# Designing an antibody Fv against a Paraburkholderia integrase DNA-binding domain-containing protein

Target sequence: MALTDVTIRNTKPGKKQQKLYNGGGLLLVTPTGSKRWIFKYRFAGKEKSLALGVYPDVPLADARKRRDDAREKLAAKH

Starting heavy (HC) and light (LC) chains, each numbered sequentially: VH: EVQLQESGPSLVKPSQTLSLTCSVTGVSIDVHDWNWIRKFPGNKFEYMGYIYILGGAYYNPSLKSRISFTRDTSKNQFYLKLNSVTTEDTATYYCAIEDLDIWGAGTTVTVSS VL: DVVMTQSPVSLPVSLGDQASISCRSSQSLVDYDDDSLLHWFLQKPGQSPKLLIYKASNRESGVPDRFSGSGSGTDFTFKISRVEAEDLGVYFCFQDIDEPFTFGGGTKLEIK

All complexes here are modeled, and every binding outcome is a prediction drawn from them, not a measurement.

## Step 1

Q: What does HC S28T + LC D98Q + F101H do to the starting design?

A: It ranks worse. The changes add a methyl group in CDR-H1, and remove a charge and a phenyl ring from CDR-L3. Neither design has a reliable placement on the target, so contacts cannot explain the difference.

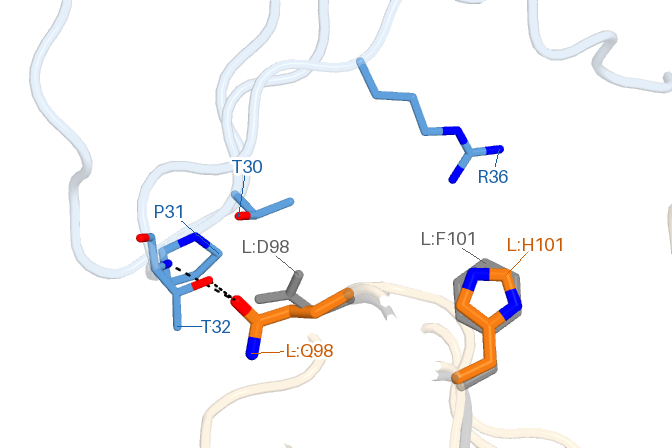
LC D98Q + F101H with target Thr30, Pro31, Thr32 and Arg36; old side chains are gray, new ones orange and target residues blue. Throughout, dashed lines are the polar contacts of just the one model drawn; the text goes by what most predictions agree on, which may be fewer bonds.

## Step 2

Q: How does the starting design respond to HC H32V + Y52V?

A: The predicted effect is negative. Rings in CDR-H1 and CDR-H2 give way to small, branched hydrophobic side chains, and the binding mode remains uncertain.

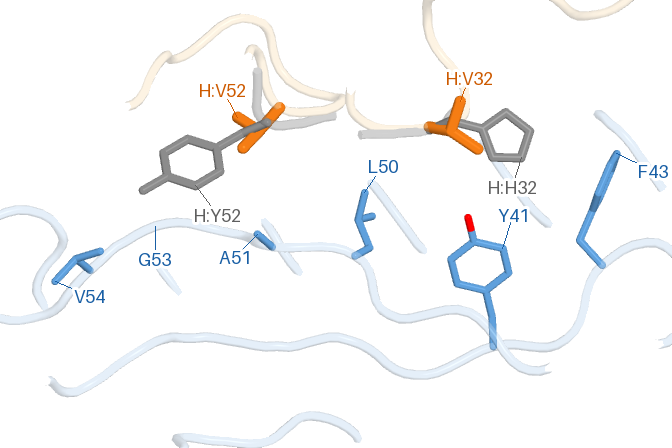
HC H32V + Y52V with target Tyr41, Phe43, Leu50, Ala51, Gly53 and Val54.

## Step 3

Q: What follows from HC E98M + LC S28Y + D34L?

A: Binding is predicted to be weaker than at the start. Acids in CDR-H3 and CDR-L1 become hydrophobic and a serine becomes aromatic, but no dependable interface emerges.

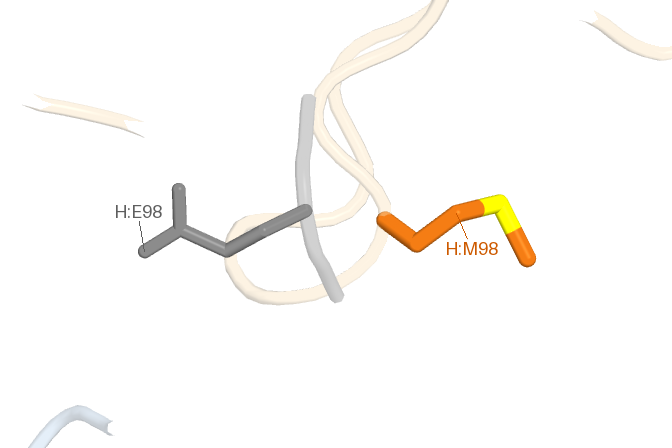
HC E98M, with the old binder laid onto the new pose and no target residue near enough to draw.

## Step 4

Q: How does LC S28E + D98S compare with the start?

A: It ranks worse. A negative charge effectively moves from CDR-L3 to CDR-L1, with no trustworthy contacts to show why that matters.

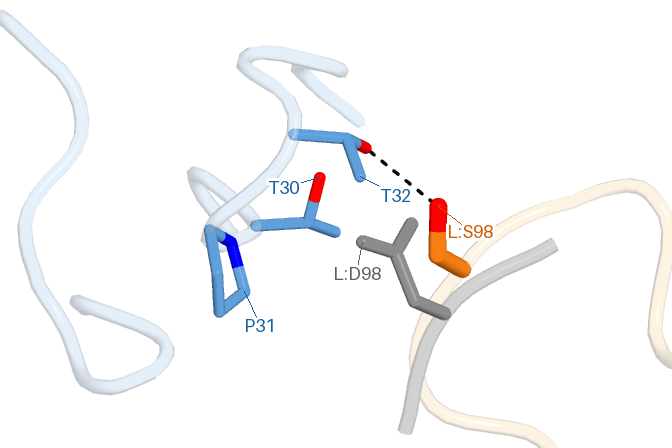
LC D98S with target Thr30, Pro31 and Thr32.

## Step 5

Q: What is the effect of HC D30I + LC V30Q?

A: The pair is predicted to be deleterious. CDR-H1 loses an acid and CDR-L1 gains an amide, and the placement is still unresolved. The starting design remains the best design so far.

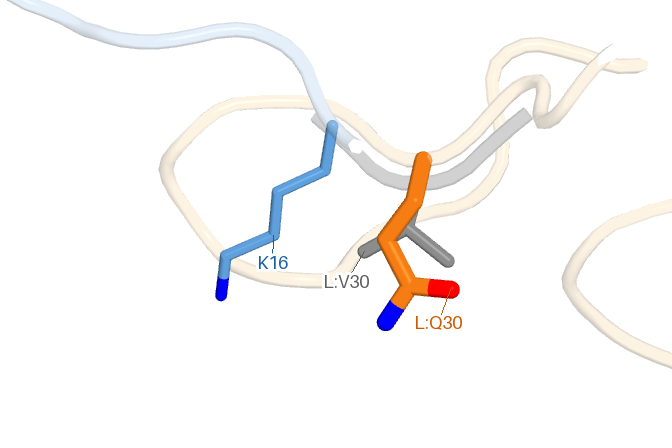
LC V30Q with target Lys16.

## Step 6

Q: What happens with HC H32D + Y52R + LC I97L?

A: The design ranks far better, and all three changes are kept. A well-defined complex now appears. HC Asp32 in CDR-H1 forms a salt bridge with target Lys48, and HC Arg52 in CDR-H2 lies against the target strand at Ala51, Leu52 and Gly53. In CDR-L3, LC Leu97 touches target Gln17 and Pro31 and hydrogen-bonds through its backbone to target Arg36.

An acid suits a neighboring lysine in a way that the valine of step 2 cannot. That may help fix the pose, though no change is tested alone.

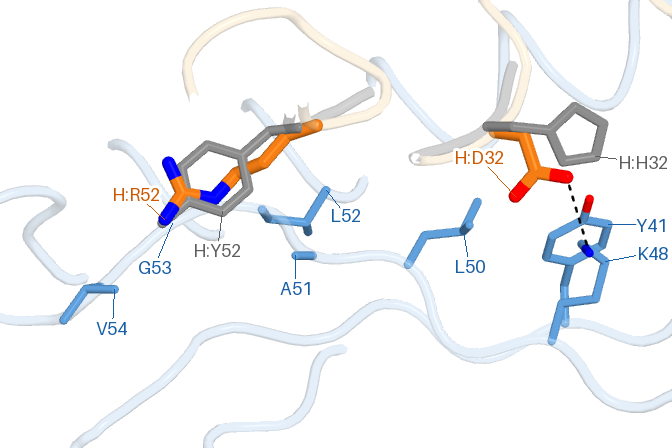
HC H32D + Y52R with target Tyr41, Lys48 and Leu50 through Val54.

## Step 7

Q: Building on step 6, what does HC D33L + D99E + D101N do?

A: It is predicted to bind far more weakly, so step 6 stands. Beforehand, HC Asp33 rests on target Leu50 and hydrogen-bonds to the backbone of Ala51, while HC Asp99 and Asp101 in CDR-H3 both pair with target Lys46. Afterward the pose is unreliable. Leucine's side chain cannot hydrogen-bond, asparagine is uncharged and glutamate reaches farther than aspartate, so any of the three could be responsible.

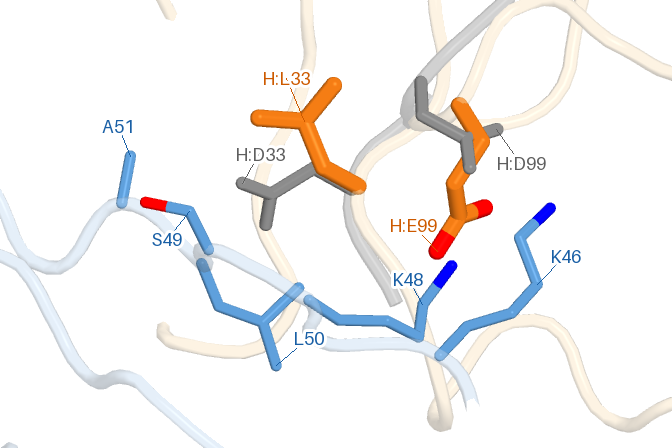
HC D33L + D99E, laid onto the earlier design's pose, with target Lys46 and Lys48 through Ala51.

## Step 8

Q: How does HC D30T + LC Y32F + E99I fare?

A: The predicted effect is strongly negative, and the changes are dropped. In the best design so far, HC Asp30 forms a salt bridge with Lys73 on a target helix, and LC Glu99 forms one with target Arg36. LC Tyr32 in CDR-L1 nestles among target Gln17, Gln18, Lys19, Leu26 and Leu28 and hydrogen-bonds to Lys40. Removing two charges and a hydroxyl together plausibly explains why the variant has no settled pose.

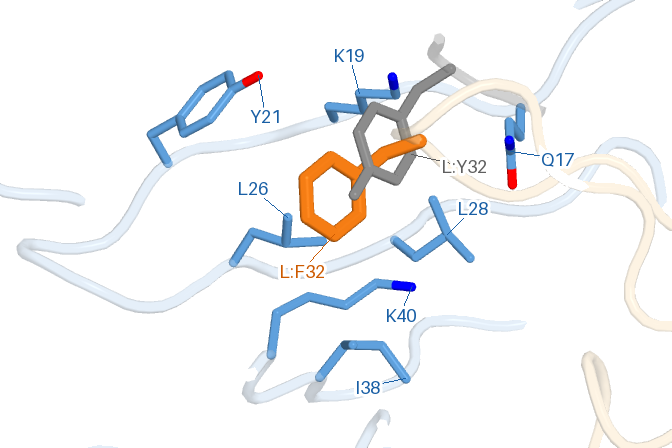
LC Y32F with target Gln17, Lys19, Tyr21, Leu26, Leu28, Ile38 and Lys40.

## Step 9

Q: What comes of HC R52E + LC V30W?

A: Binding is predicted to be tighter, and both changes carry forward. HC Glu52 touches only target Ala51, giving up the arginine's contacts with Leu52 and Gly53. Nearby, HC Leu54 gains target Leu52 and loses Ala70. LC Trp30, like the valine before it, lies against target Lys16 and shares a backbone hydrogen bond with Gln17.

The contacts do not clearly explain the gain. An acid may suit this lysine-rich surface, or the larger ring may cover more of target Lys16.

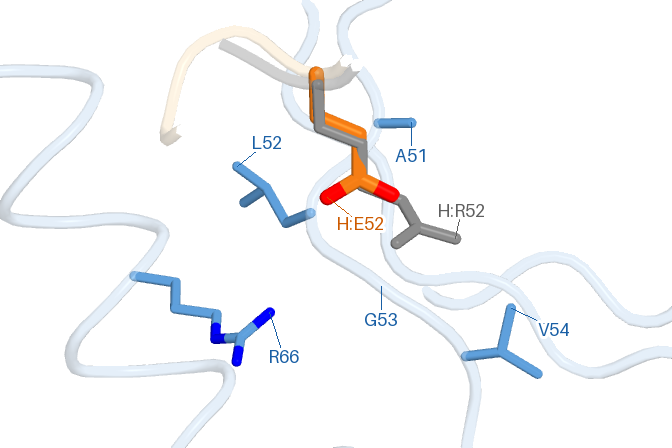
HC R52E with target Ala51 through Val54 and Arg66.

## Step 10

Q: Starting from step 9, what does LC L37T + D98E do?

A: The pair is predicted to be beneficial and joins the best design so far. LC residue 37 in CDR-L1 has no consistent target contact as leucine or threonine. LC Glu98 retains the aspartate's packing and hydrogen bonds with target Thr30 and Thr32, but loses the bond to the Thr32 backbone. HC Glu98 newly touches target Ser49. A small repositioning could be involved, but neither change can be singled out.

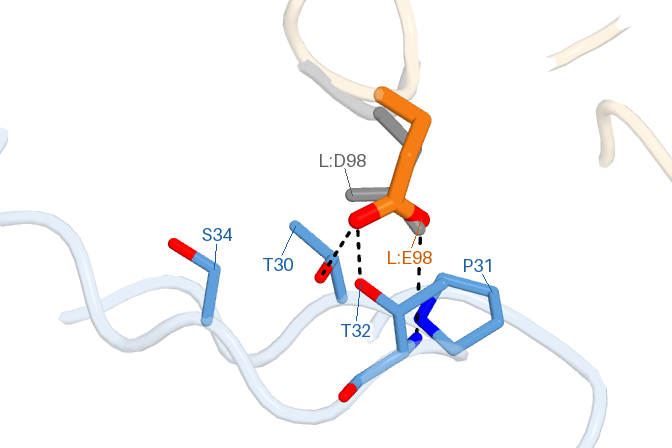
LC D98E with target Thr30, Pro31, Thr32 and Ser34.

## Step 11

Q: How does HC S28Y + E52H compare with step 10?

A: It ranks far worse and is set aside. HC Ser28 hydrogen-bonds to target Lys77 and HC Glu52 touches target Ala51, whereas the variant cannot be placed reliably. The rings may fit poorly here. Lost negative charge is an incomplete explanation, since arginine at HC 52 supports a defined pose in step 6.

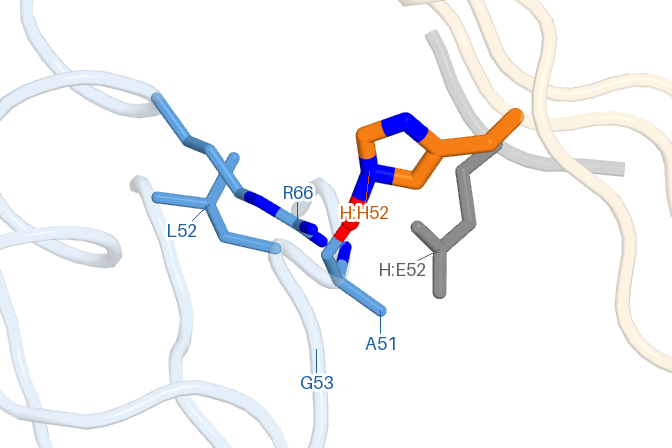
HC E52H with target Ala51, Leu52, Gly53 and Arg66.

## Step 12

Q: What is the result of LC E98I + E99D?

A: Much weaker binding is predicted, and both glutamates stay. LC Glu98 hydrogen-bonds to target Thr30 and Thr32, and LC Glu99 pairs with target Arg36. Isoleucine cannot make those side-chain bonds, and aspartate may fall short of the arginine. Either could account for the loss of a defined pose.

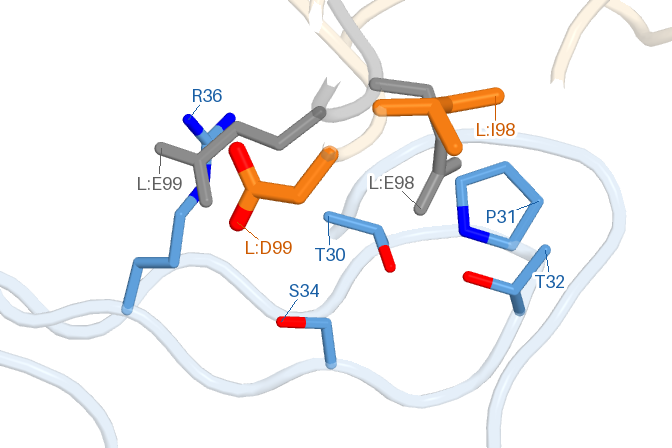
LC E98I + E99D with target Thr30, Pro31, Thr32, Ser34 and Arg36.

## Step 13

Q: What does HC D30T + LC L97F do to the best design so far?

A: It is predicted to be strongly deleterious and is not kept. HC Asp30 forms salt bridges with target Lys73 and Lys77, while threonine only grazes Lys73. LC Phe97 preserves the leucine's contacts and adds a backbone hydrogen bond to target Gln17. Elsewhere, HC Leu54 loses target Leu52, and LC Tyr32 loses target Leu26 and its own backbone bond to Gln17.

The missing salt bridges are a likely cause, consistent with steps 5 and 8, though the phenylalanine may also disturb its neighbors.

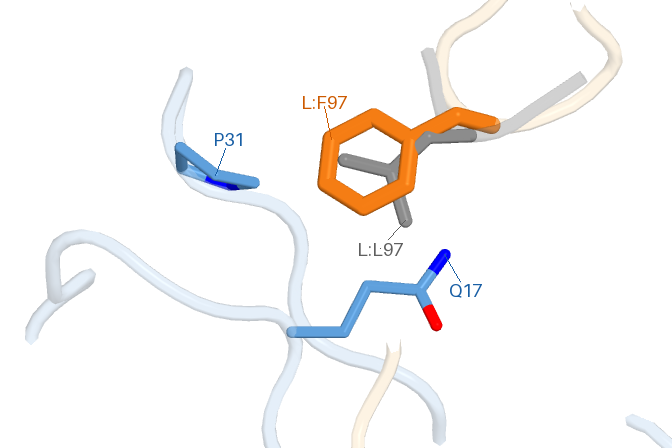
LC L97F with target Gln17 and Pro31.

## Step 14

Q: What happens with HC E98S + LC Y32F + L97F?

A: The variant ranks far worse, so step 10 stands. HC Glu98 forms a salt bridge with target Lys48 and hydrogen-bonds to the Ser49 backbone; serine merely brushes Lys48 and Leu50. LC Phe32 keeps only target Lys19 from the tyrosine's broad patch and loses the hydrogen bonds to Gln17 and Lys40. LC Phe97 matches the leucine's contacts.

LC Asp33 gains a salt bridge with target Lys19, while HC Leu54 again loses target Leu52. The new bridge apparently cannot offset two weakened anchors.

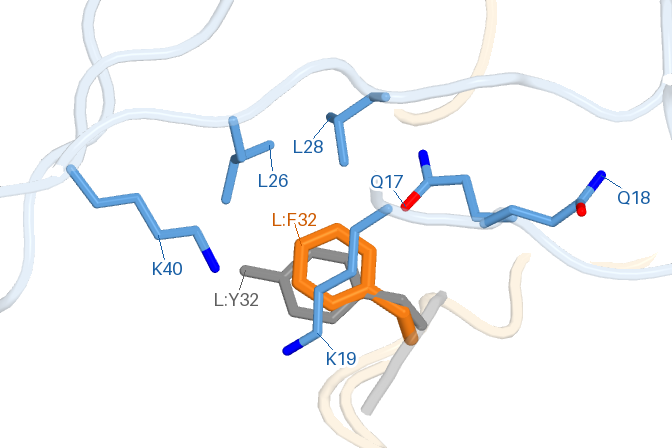
LC Y32F with target Gln17, Gln18, Lys19, Leu26, Leu28 and Lys40.

## Step 15

Q: How does HC Y50E + L54R fare?

A: The predicted effect is strongly negative, and the changes are discarded. In CDR-H2, HC Tyr50 rests on target Ala51, and HC Leu54 fits against target Leu52, Arg66, Asp69 and Lys73. The variant has no dependable pose. Charged side chains probably suit these packing roles poorly, and the arginine may be repelled by target Arg66 and Lys73.

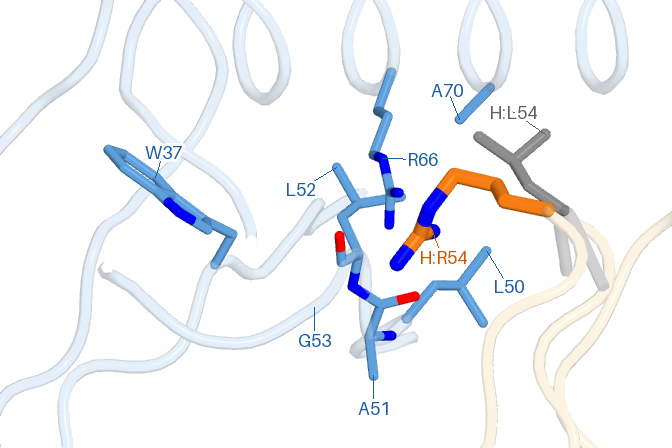
HC L54R, laid onto the earlier design's pose, with target Trp37, Leu50 through Gly53, Arg66 and Ala70.

## The best design

The design from step 10 is the best overall. It carries HC H32D + Y52E + LC V30W + L37T + I97L + D98E, ranks far better than the start and has a confidently predicted interface.

Final sequences: VH: EVQLQESGPSLVKPSQTLSLTCSVTGVSIDVDDWNWIRKFPGNKFEYMGYIEILGGAYYNPSLKSRISFTRDTSKNQFYLKLNSVTTEDTATYYCAIEDLDIWGAGTTVTVSS VL: DVVMTQSPVSLPVSLGDQASISCRSSQSLWDYDDDSTLHWFLQKPGQSPKLLIYKASNRESGVPDRFSGSGSGTDFTFKISRVEAEDLGVYFCFQDLEEPFTFGGGTKLEIK

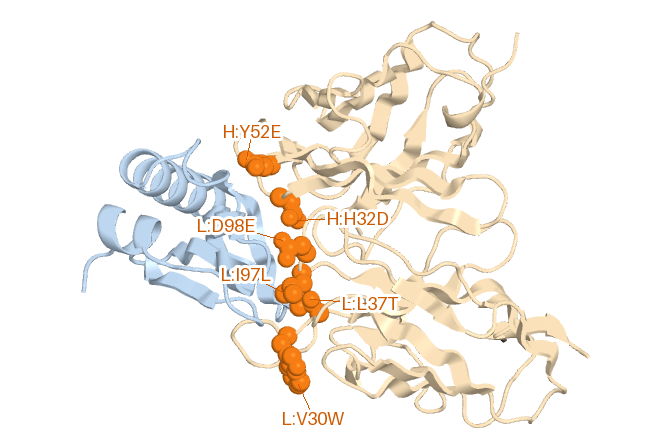
The whole final complex, with the target pale blue, the binder pale orange and side chains that differ from the start as orange spheres.

## What this target wants

The predictions favor acids facing the target's basic residues. HC Asp30 pairs with target Lys73 and Lys77, HC Asp32 and Glu98 with Lys48, and HC Asp99 and Asp101 with Lys46. LC Asp34 pairs with target Lys16, and LC Glu99 with Arg36.

They also favor hydrogen-bonding side chains: HC Ser28 at target Lys77, HC Asp33 at the Ala51 backbone, LC Glu98 at Thr30 and Thr32, and LC Tyr32, whose ring packs broadly while its hydroxyl reaches target Lys40.

Nonpolar packing completes the modeled interface. HC Tyr50, Ile53 and Leu54 cover the target strand from Leu50 to Leu52 and the adjacent helix, LC Trp30 lies on target Lys16, and LC Leu97 meets target Gln17 and Pro31.

The predictions argue against neutralizing the paired acids, removing the LC Tyr32 hydroxyl, charging HC 50 and 54, or placing rings at HC 28, HC 52 and LC 97. Because every step combines changes, these preferences are inferences from groups of changes.